# Antibody Fv variants against a bacterial transporter

The target is a bacterial transporter, or possibly one domain of it: MKISARNQLSGTVSSIRRGEAIANVEVDVAGQRLVASITVEAVDDLGLTEGGEVTAVIKASDVMLATSG

The starting Fv, numbered sequentially along each chain, is: VH: EVKLLESGPGLVQPSQTLSLTCTVSGFSLTSYRVSWVRQPPGKGLEWIAAITRSGNTIYNSALKSRLSINRDTSKSQVFLKMNSLQTEDTAIYFCTRNERGSSPAYWGPGTMVTVSS VL: DIQMTQSPPSLSASLGDKVTITCQASQDIYDAVAWYQQKPGKAPRQLIRYASKLQLGTPSRFSGSGSGRDFSFSISNVASEDIASYYCLQFNDWYTFGAGTKLEIK

Here is the predicted structure of the unmutated complex.
Amino acid sequence: MKISARNQLSGTVSSIRRGEAIANVEVDVAGQRLVASITVEAVDDLGLTEGGEVTAVIKASDVMLATSG
Amino acid sequence: EVKLLESGPGLVQPSQTLSLTCTVSGFSLTSYRVSWVRQPPGKGLEWIAAITRSGNTIYNSALKSRLSINRDTSKSQVFLKMNSLQTEDTAIYFCTRNERGSSPAYWGPGTMVTVSS
Amino acid sequence: DIQMTQSPPSLSASLGDKVTITCQASQDIYDAVAWYQQKPGKAPRQLIRYASKLQLGTPSRFSGSGSGRDFSFSISNVASEDIASYYCLQFNDWYTFGAGTKLEIK
Repeated sequence: MKISARNQLSGTVSSIRRGEAIANVEVDVAGQRLVASITVEAVDDLGLTEGGEVTAVIKASDVMLATSG
Repeated sequence: EVKLLESGPGLVQPSQTLSLTCTVSGFSLTSYRVSWVRQPPGKGLEWIAAITRSGNTIYNSALKSRLSINRDTSKSQVFLKMNSLQTEDTAIYFCTRNERGSSPAYWGPGTMVTVSS
Repeated sequence: DIQMTQSPPSLSASLGDKVTITCQASQDIYDAVAWYQQKPGKAPRQLIRYASKLQLGTPSRFSGSGSGRDFSFSISNVASEDIASYYCLQFNDWYTFGAGTKLEIK
């Protein structure tokens, strides 16, 4: 599968919190914490499990930048 | 009405490959996950494998090297194969379907598999 | 893998008693626990999901509680039809069943 998103970050699932409809998945990317809120069906569809390898895919337009004041 | 029905060989010999079929009705395999759970005689339940609605496969880590799960969505069937059978693989094998996200809620009646020389 | 330690392995109760079964997870699984009843020769039946939510058709004498790592399942006013084995299941990261608890009526 090919996608147009420019930000593809390899990481490892560090935790999954499975709710009834939504799961929060924490991903460790080179020591940095990312959180994805996805459906529980998506967790299943992607076969996510703690310790598993994943790629965080982020559209460039969704990246916000900030500087310290 | 949601139904699951397991079928299998009954008696198999050690070192052979087990082939099980779960035939489902009342739902589409593309909408729900199906799992296999086994229970040795007099012992507890052990989850062994699942196939998700999108076709991804997940296995119990202790058994992963010997297992294969697949499906034919047009025939409403899920298949489990287990290689290199041993006598401790003797069990009732159930297939199950999830309810509201994750946990298994619908179960077939199970099929007994005896591994004996 | 998440481990589920269920206790006791067996219980003997009189009719009308309250019994309690526990499960402990090896890590935080929030409330992602289900409880199953299995009568001899039958498939398991889900009684409780998400630690405390009764499935449709589950008698109100059954209850569940807990969060995090420690979970309890209770039967108040034990009846003869409650003779069965009971299992917890974690479903936060795929599936792990507890070892089970066999309930007998003395």

All structures and binding effects here are computed predictions, not measurements.

## 1. VL Y50H

Q: VL Tyr50, in CDR-L2, lies against the target's Gly19 and Glu20 and hydrogen-bonds to the Gly19 backbone. Can histidine take its place?

A: The substitution is predicted to be neutral, and the starting design remains the reference. Histidine keeps the packing but loses the hydrogen bond, suggesting that a ring against this loop matters more than the hydroxyl.

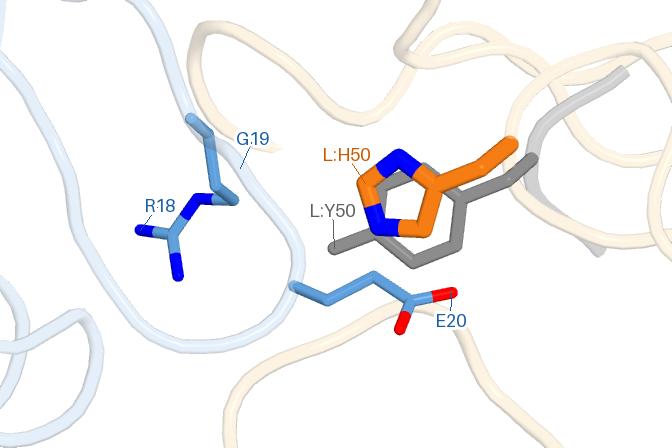
VL Y50H beside target Arg18, Gly19 and Glu20, with the old side chain gray, the new one orange and target residues blue. Throughout, dashed lines are the polar contacts of just the one model drawn; the text counts only contacts that most of the models share.

## 2. VH R33L, T52Y and N56F

Q: VH Arg33 forms a salt bridge with target Asp44 but sits near the like-charged Arg18. VH Thr52 touches Asp44, and VH Asn56 hydrogen-bonds to the target's Asp45 backbone. What do leucine and two aromatic rings do here?

A: Predicted affinity falls, and the variant is dropped. It cannot be placed reliably on the target. The rings may crowd the helix carrying these aspartates, but no single substitution can be blamed.

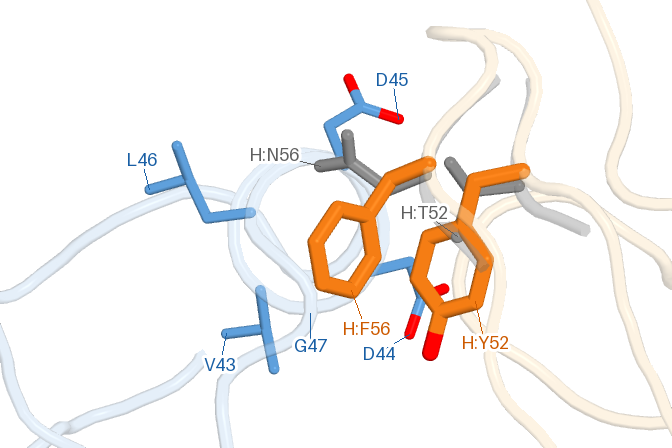
VH T52Y and N56F near target Asp44, Asp45 and Leu46.

## 3. VL W94G

Q: VL Trp94, in CDR-L3, rests against target Asp44. What happens without its side chain?

A: The loss is predicted to be harmful. The binding geometry becomes uncertain, perhaps because glycine offers no side-chain contact and loosens the loop.

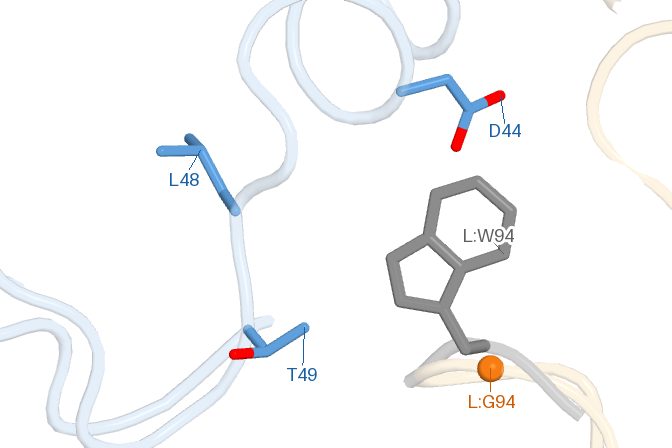
VL W94G near target Asp44, Leu48 and Thr49.

## 4. VH R53Y and G101E, with VL Y50K

Q: VH Arg53 contacts target Glu41 and forms a salt bridge with Asp45. VH Gly101 grazes target Glu20 and Val40, while VL Tyr50 covers Gly19 and Glu20. How does changing all three fare?

A: The variant comes out behind in the prediction, with no dependable placement. Removing a positive charge and adding a negative one near acidic target residues could be responsible, though the effects are not separated.

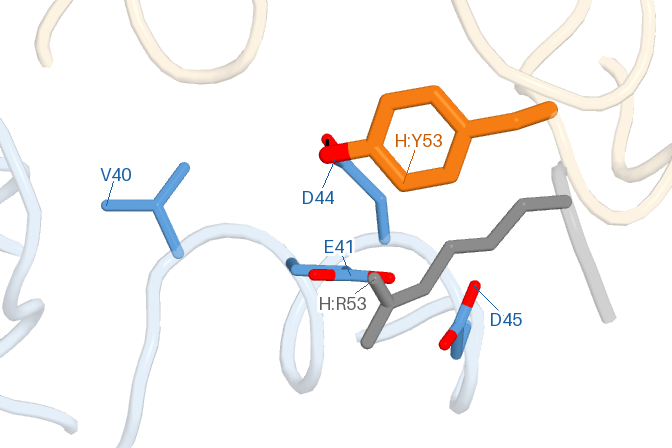
VH R53Y near target Val40, Glu41, Asp44 and Asp45.

## 5. VH R53K

Q: Can lysine stand in for VH Arg53, the CDR-H2 partner of target Glu41 and Asp45?

A: The exchange is predicted to be harmless but brings no gain, so arginine stays. The modelled complex is too uncertain to show lysine's contacts, although its positive charge plausibly still suits the acidic helix.

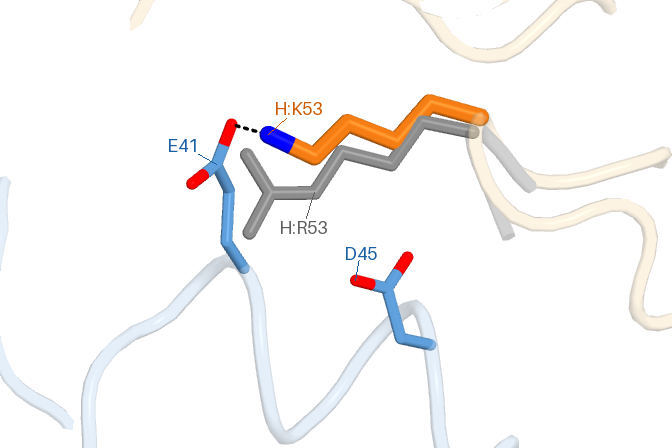
VH R53K beside target Glu41 and Asp45.

## 6. VL Y30R

Q: VL Tyr30, in CDR-L1, leans on target Arg17. What does an arginine do in its place?

A: It is expected to reduce affinity. No clear binding mode emerges, but a positive charge beside the target's Arg17 and Arg18 would likely be repelled.

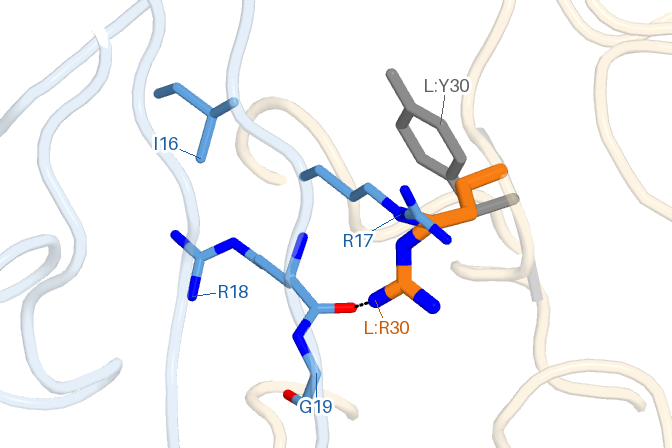
VL Y30R beside target Ile16, Arg17 and Arg18.

## 7. VL D93H

Q: VL Asp93, in CDR-L3, touches target Thr49 and hydrogen-bonds to it and to the Glu50 backbone, despite sharing Glu50's charge. How does histidine compare?

A: Histidine is predicted to be deleterious, and its contacts cannot be established. The short aspartate's fit against this loop may outweigh the charge repulsion.

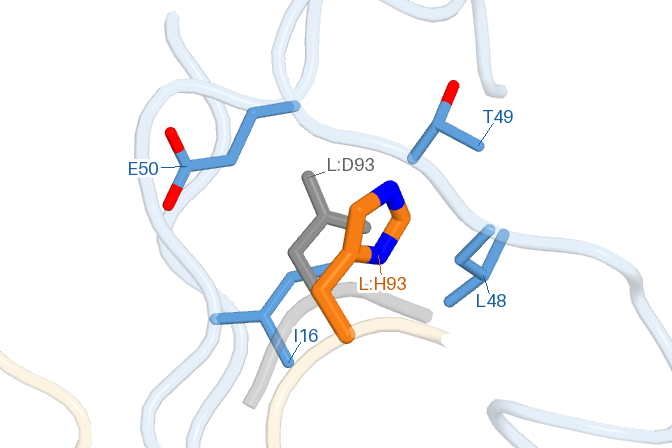
VL D93H near target Thr49 and Glu50.

## 8. VL R49Y

Q: The framework residue VL Arg49 forms a salt bridge with target Glu20. What follows when it becomes tyrosine?

A: Predicted affinity falls, and the variant's position on the target is unclear. Tyrosine cannot supply the charge that probably suits the neighborhood of Glu20.

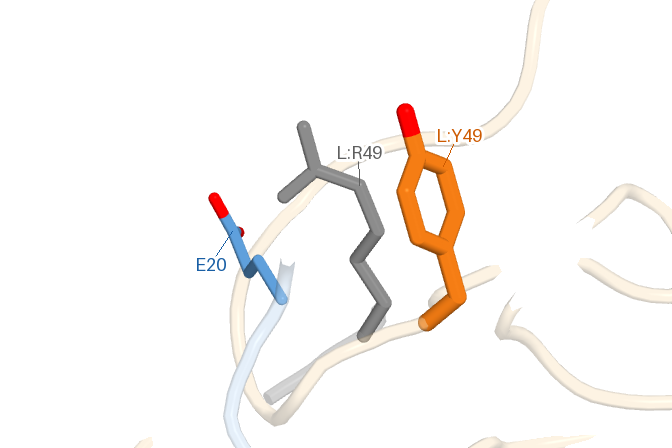
VL R49Y beside target Glu20.

## 9. VH R33L, T52S and S54I

Q: VH Arg33 pairs with target Asp44 close to Arg18, and VH Thr52 touches Asp44. VH Ser54 contacts target Asp45 and hydrogen-bonds to its backbone. What do leucine, serine and isoleucine do together?

A: They are expected to enhance affinity greatly, and this variant becomes the reference. VH Leu33 now packs against Asp44, while VH Ser52 and Ile54 meet Asp45. VL Trp94 also reaches target Gly47 and the Leu48 backbone.

Relief of the repulsion from Arg18 and a closer fit to the helix may outweigh the lost salt bridge. No substitution earns the credit alone, and R33L also appears in variant 2, where different partners give the opposite result.

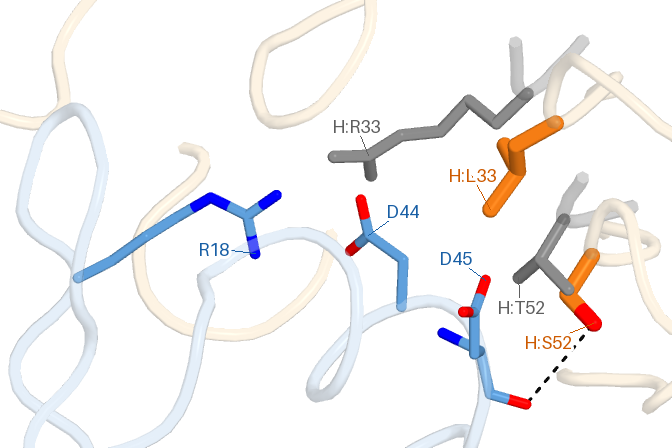
VH T52S and R33L near target Arg18, Asp44 and Asp45.

## 10. VH R53N

Q: In the new reference, VH Arg53 still lies against target Asp45 and forms a salt bridge with it. Will asparagine serve?

A: This substitution is predicted to be harmful. The shorter, neutral side chain hardly reaches Asp45. Since lysine is tolerated in variant 5, the position seems to need length and positive charge.

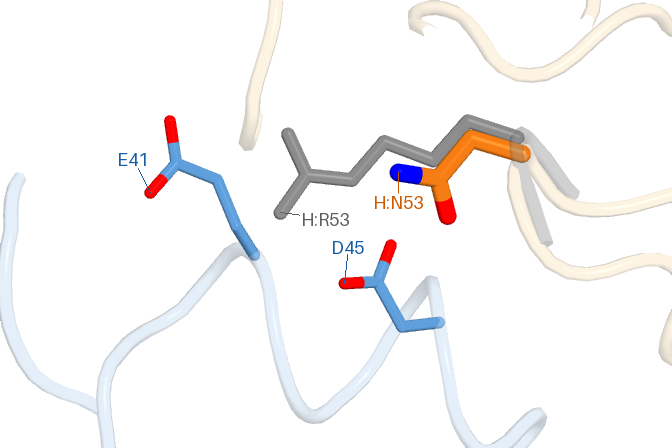
VH R53N beside target Glu41 and Asp45.

## 11. VL W94K

Q: VL Trp94 now contacts target Asp44, Gly47 and Thr49 and hydrogen-bonds to the Leu48 backbone. What does lysine do here?

A: Predicted affinity rises, so W94K joins the reference. Lysine touches only Thr49. Elsewhere, VH Asn56 gains contact with target Leu46 and the VH Ser102 backbone hydrogen-bonds to Arg18, while VL Arg49 loses its salt bridge.

Lysine's own contacts do not explain the gain. A slimmer, positive side chain may help the Fv settle on this acidic surface while retaining a reach that glycine lacks.

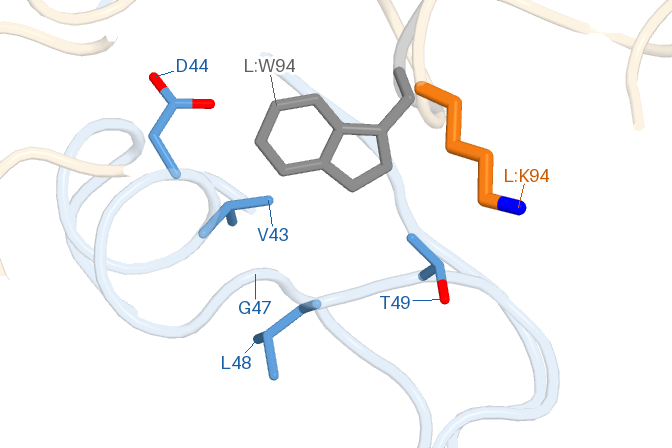
VL W94K near target Asp44, Gly47, Leu48 and Thr49.

## 12. VL A32W

Q: VL Ala32, in CDR-L1, only brushes target Arg18. How does tryptophan fare there?

A: It is predicted to be strongly deleterious. The complex has no well-defined arrangement, possibly because the large ring intrudes on the space Arg18 occupies.

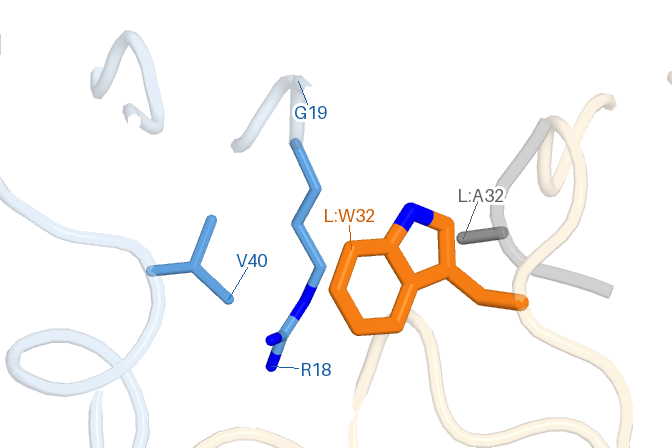
VL A32W near target Arg18, Gly19 and Val40.

## 13. VH L33Q and S52G, with VL F91I

Q: VH Leu33 packs against target Asp44, VH Ser52 touches Asp45 and hydrogen-bonds to its backbone, and VL Phe91 lies against Arg18. What is the effect of replacing all three?

A: The variant comes out far behind in the prediction. VH Gln33 scarcely meets Asp44, VH Gly52 makes no lasting contact, and VL Ile91 holds Arg18 only through a backbone hydrogen bond. VH Asn56 and Ile58 also lose their packing against target Leu46 and Gly47. Weaker packing at several sites is the likely cause, though the shares are unknown.

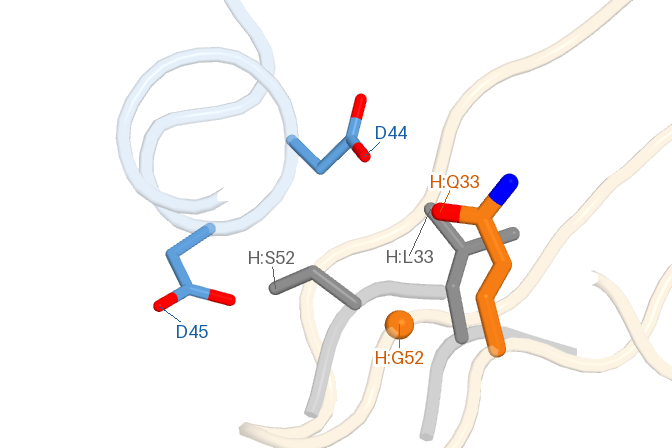
VH S52G and L33Q beside target Asp44 and Asp45.

## 14. VL Y95F

Q: VL Tyr95, in CDR-L3, makes only marginal contact with target Asp44. Does its hydroxyl matter?

A: Removing it is expected to reduce affinity. Phenylalanine has no stable target contact, and VH Ser52 and Asn56 lose contacts with target Asp45 and Leu46, respectively. The hydroxyl may help position CDR-H2 indirectly.

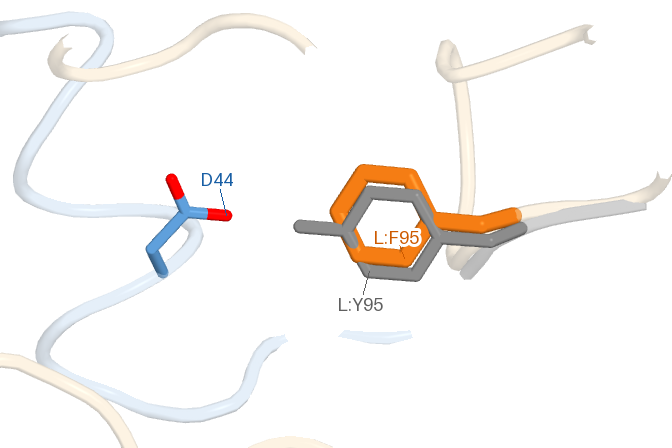
VL Y95F near target Asp44.

## 15. VH S102F, with VL Y50D and N92G

Q: The VH Ser102 backbone hydrogen-bonds to target Arg18, VL Tyr50 covers Gly19 and Glu20, and VL Asn92 hydrogen-bonds to the Ile16 and Arg18 backbones. How does this trio of substitutions fare?

A: Predicted affinity falls sharply, and no trustworthy complex emerges. Added bulk in CDR-H3, an acid beside Glu20 and the loss of the asparagine's hydrogen bonds could each contribute.

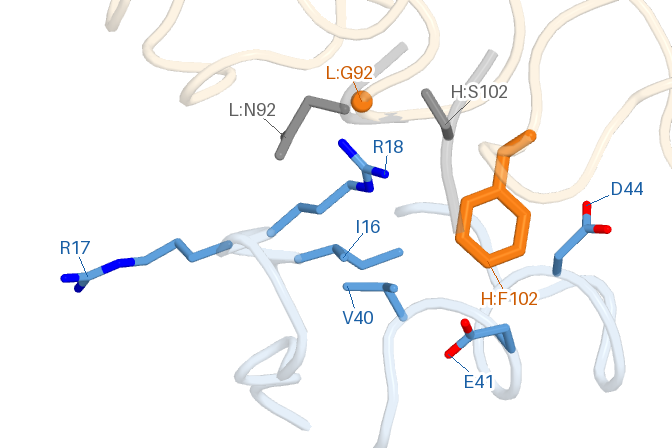
VH S102F and VL N92G near target Ile16, Arg17, Arg18 and Val40.

## 16. VL D93Q

Q: VL Asp93 touches target Thr49 and hydrogen-bonds to the backbone of the like-charged Glu50. What does neutral glutamine do?

A: It is predicted to be very harmful. Glutamine keeps the backbone bond, adds another hydrogen bond to Glu50 and packs against target Ile16 and Glu50, but leaves Thr49. CDR-H2 meanwhile loses contacts with target Asp45, Leu46 and Gly47.

The local contacts do not account for so large a drop. As may be true of histidine, the larger side chain perhaps shifts how the Fv sits.

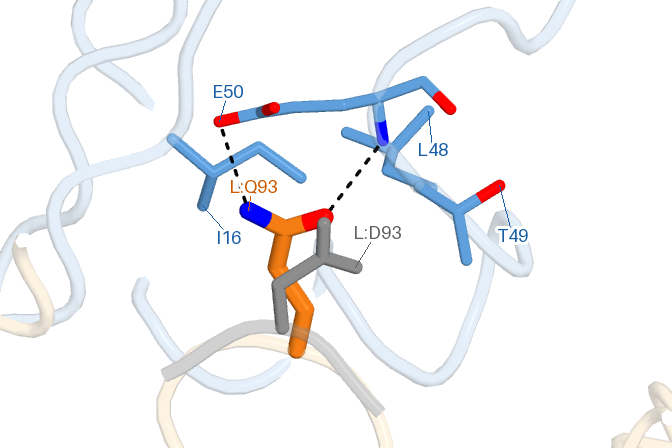
VL D93Q near target Ile16, Thr49 and Glu50.

## 17. VL Y50K

Q: VL Tyr50 covers target Gly19 and Glu20 and hydrogen-bonds to the Gly19 backbone. What does lysine do as a lone substitution?

A: It comes out behind in the prediction, leaving the reference unchanged. Lysine hydrogen-bonds to the target's Arg18 and Gly19 backbones but gives up the packing. Histidine keeps that packing and is tolerated, so the ring appears more valuable than the hydrogen bonds.

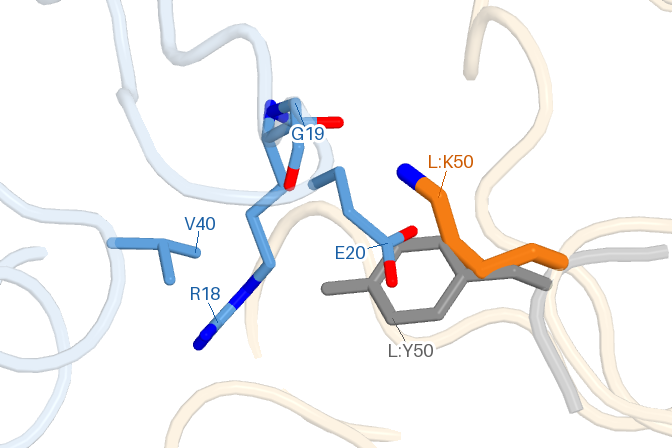
VL Y50K near target Arg18, Gly19 and Glu20.

## What this target wants from a binder

The best design is variant 11, carrying VH R33L, T52S and S54I with VL W94K: VH: EVKLLESGPGLVQPSQTLSLTCTVSGFSLTSYLVSWVRQPPGKGLEWIAAISRIGNTIYNSALKSRLSINRDTSKSQVFLKMNSLQTEDTAIYFCTRNERGSSPAYWGPGTMVTVSS VL: DIQMTQSPPSLSASLGDKVTITCQASQDIYDAVAWYQQKPGKAPRQLIRYASKLQLGTPSRFSGSGSGRDFSFSISNVASEDIASYYCLQFNDKYTFGAGTKLEIK

It comes out far ahead of the start in the prediction, with moderate confidence in the modelled interface.

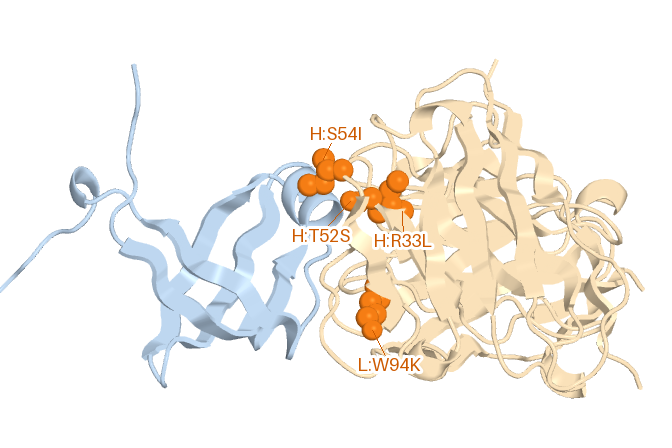
The final complex, with the target pale blue, the binder pale orange and side chains that differ from the start as orange spheres.

Along the target's acidic helix, the predictions favor VH Leu33, Ser52 and Ile54 as a set against Asp44 and Asp45, with a long, positive side chain at VH 53. VH Asn56 holds the Asp45 backbone, and VH Arg100, never varied, pairs with target Glu41.

From target Ile16 to Glu20, the favored design has rings at VL 30, 50 and 91, hydrogen bonds from VL Asn92, a small residue at VL 32 and positive charge near Glu20. Around target Thr49 and Glu50, the predictions prefer VL Asp93 and Lys94, with the neighboring VL Tyr95 keeping its hydroxyl.

They argue against bulk at VL 32, positive charge facing target Arg17, glycine at VL 94, and replacing VL Asp93 merely because it sits near another acid. Extra hydrogen bonds that come at the cost of existing packing are not favored either.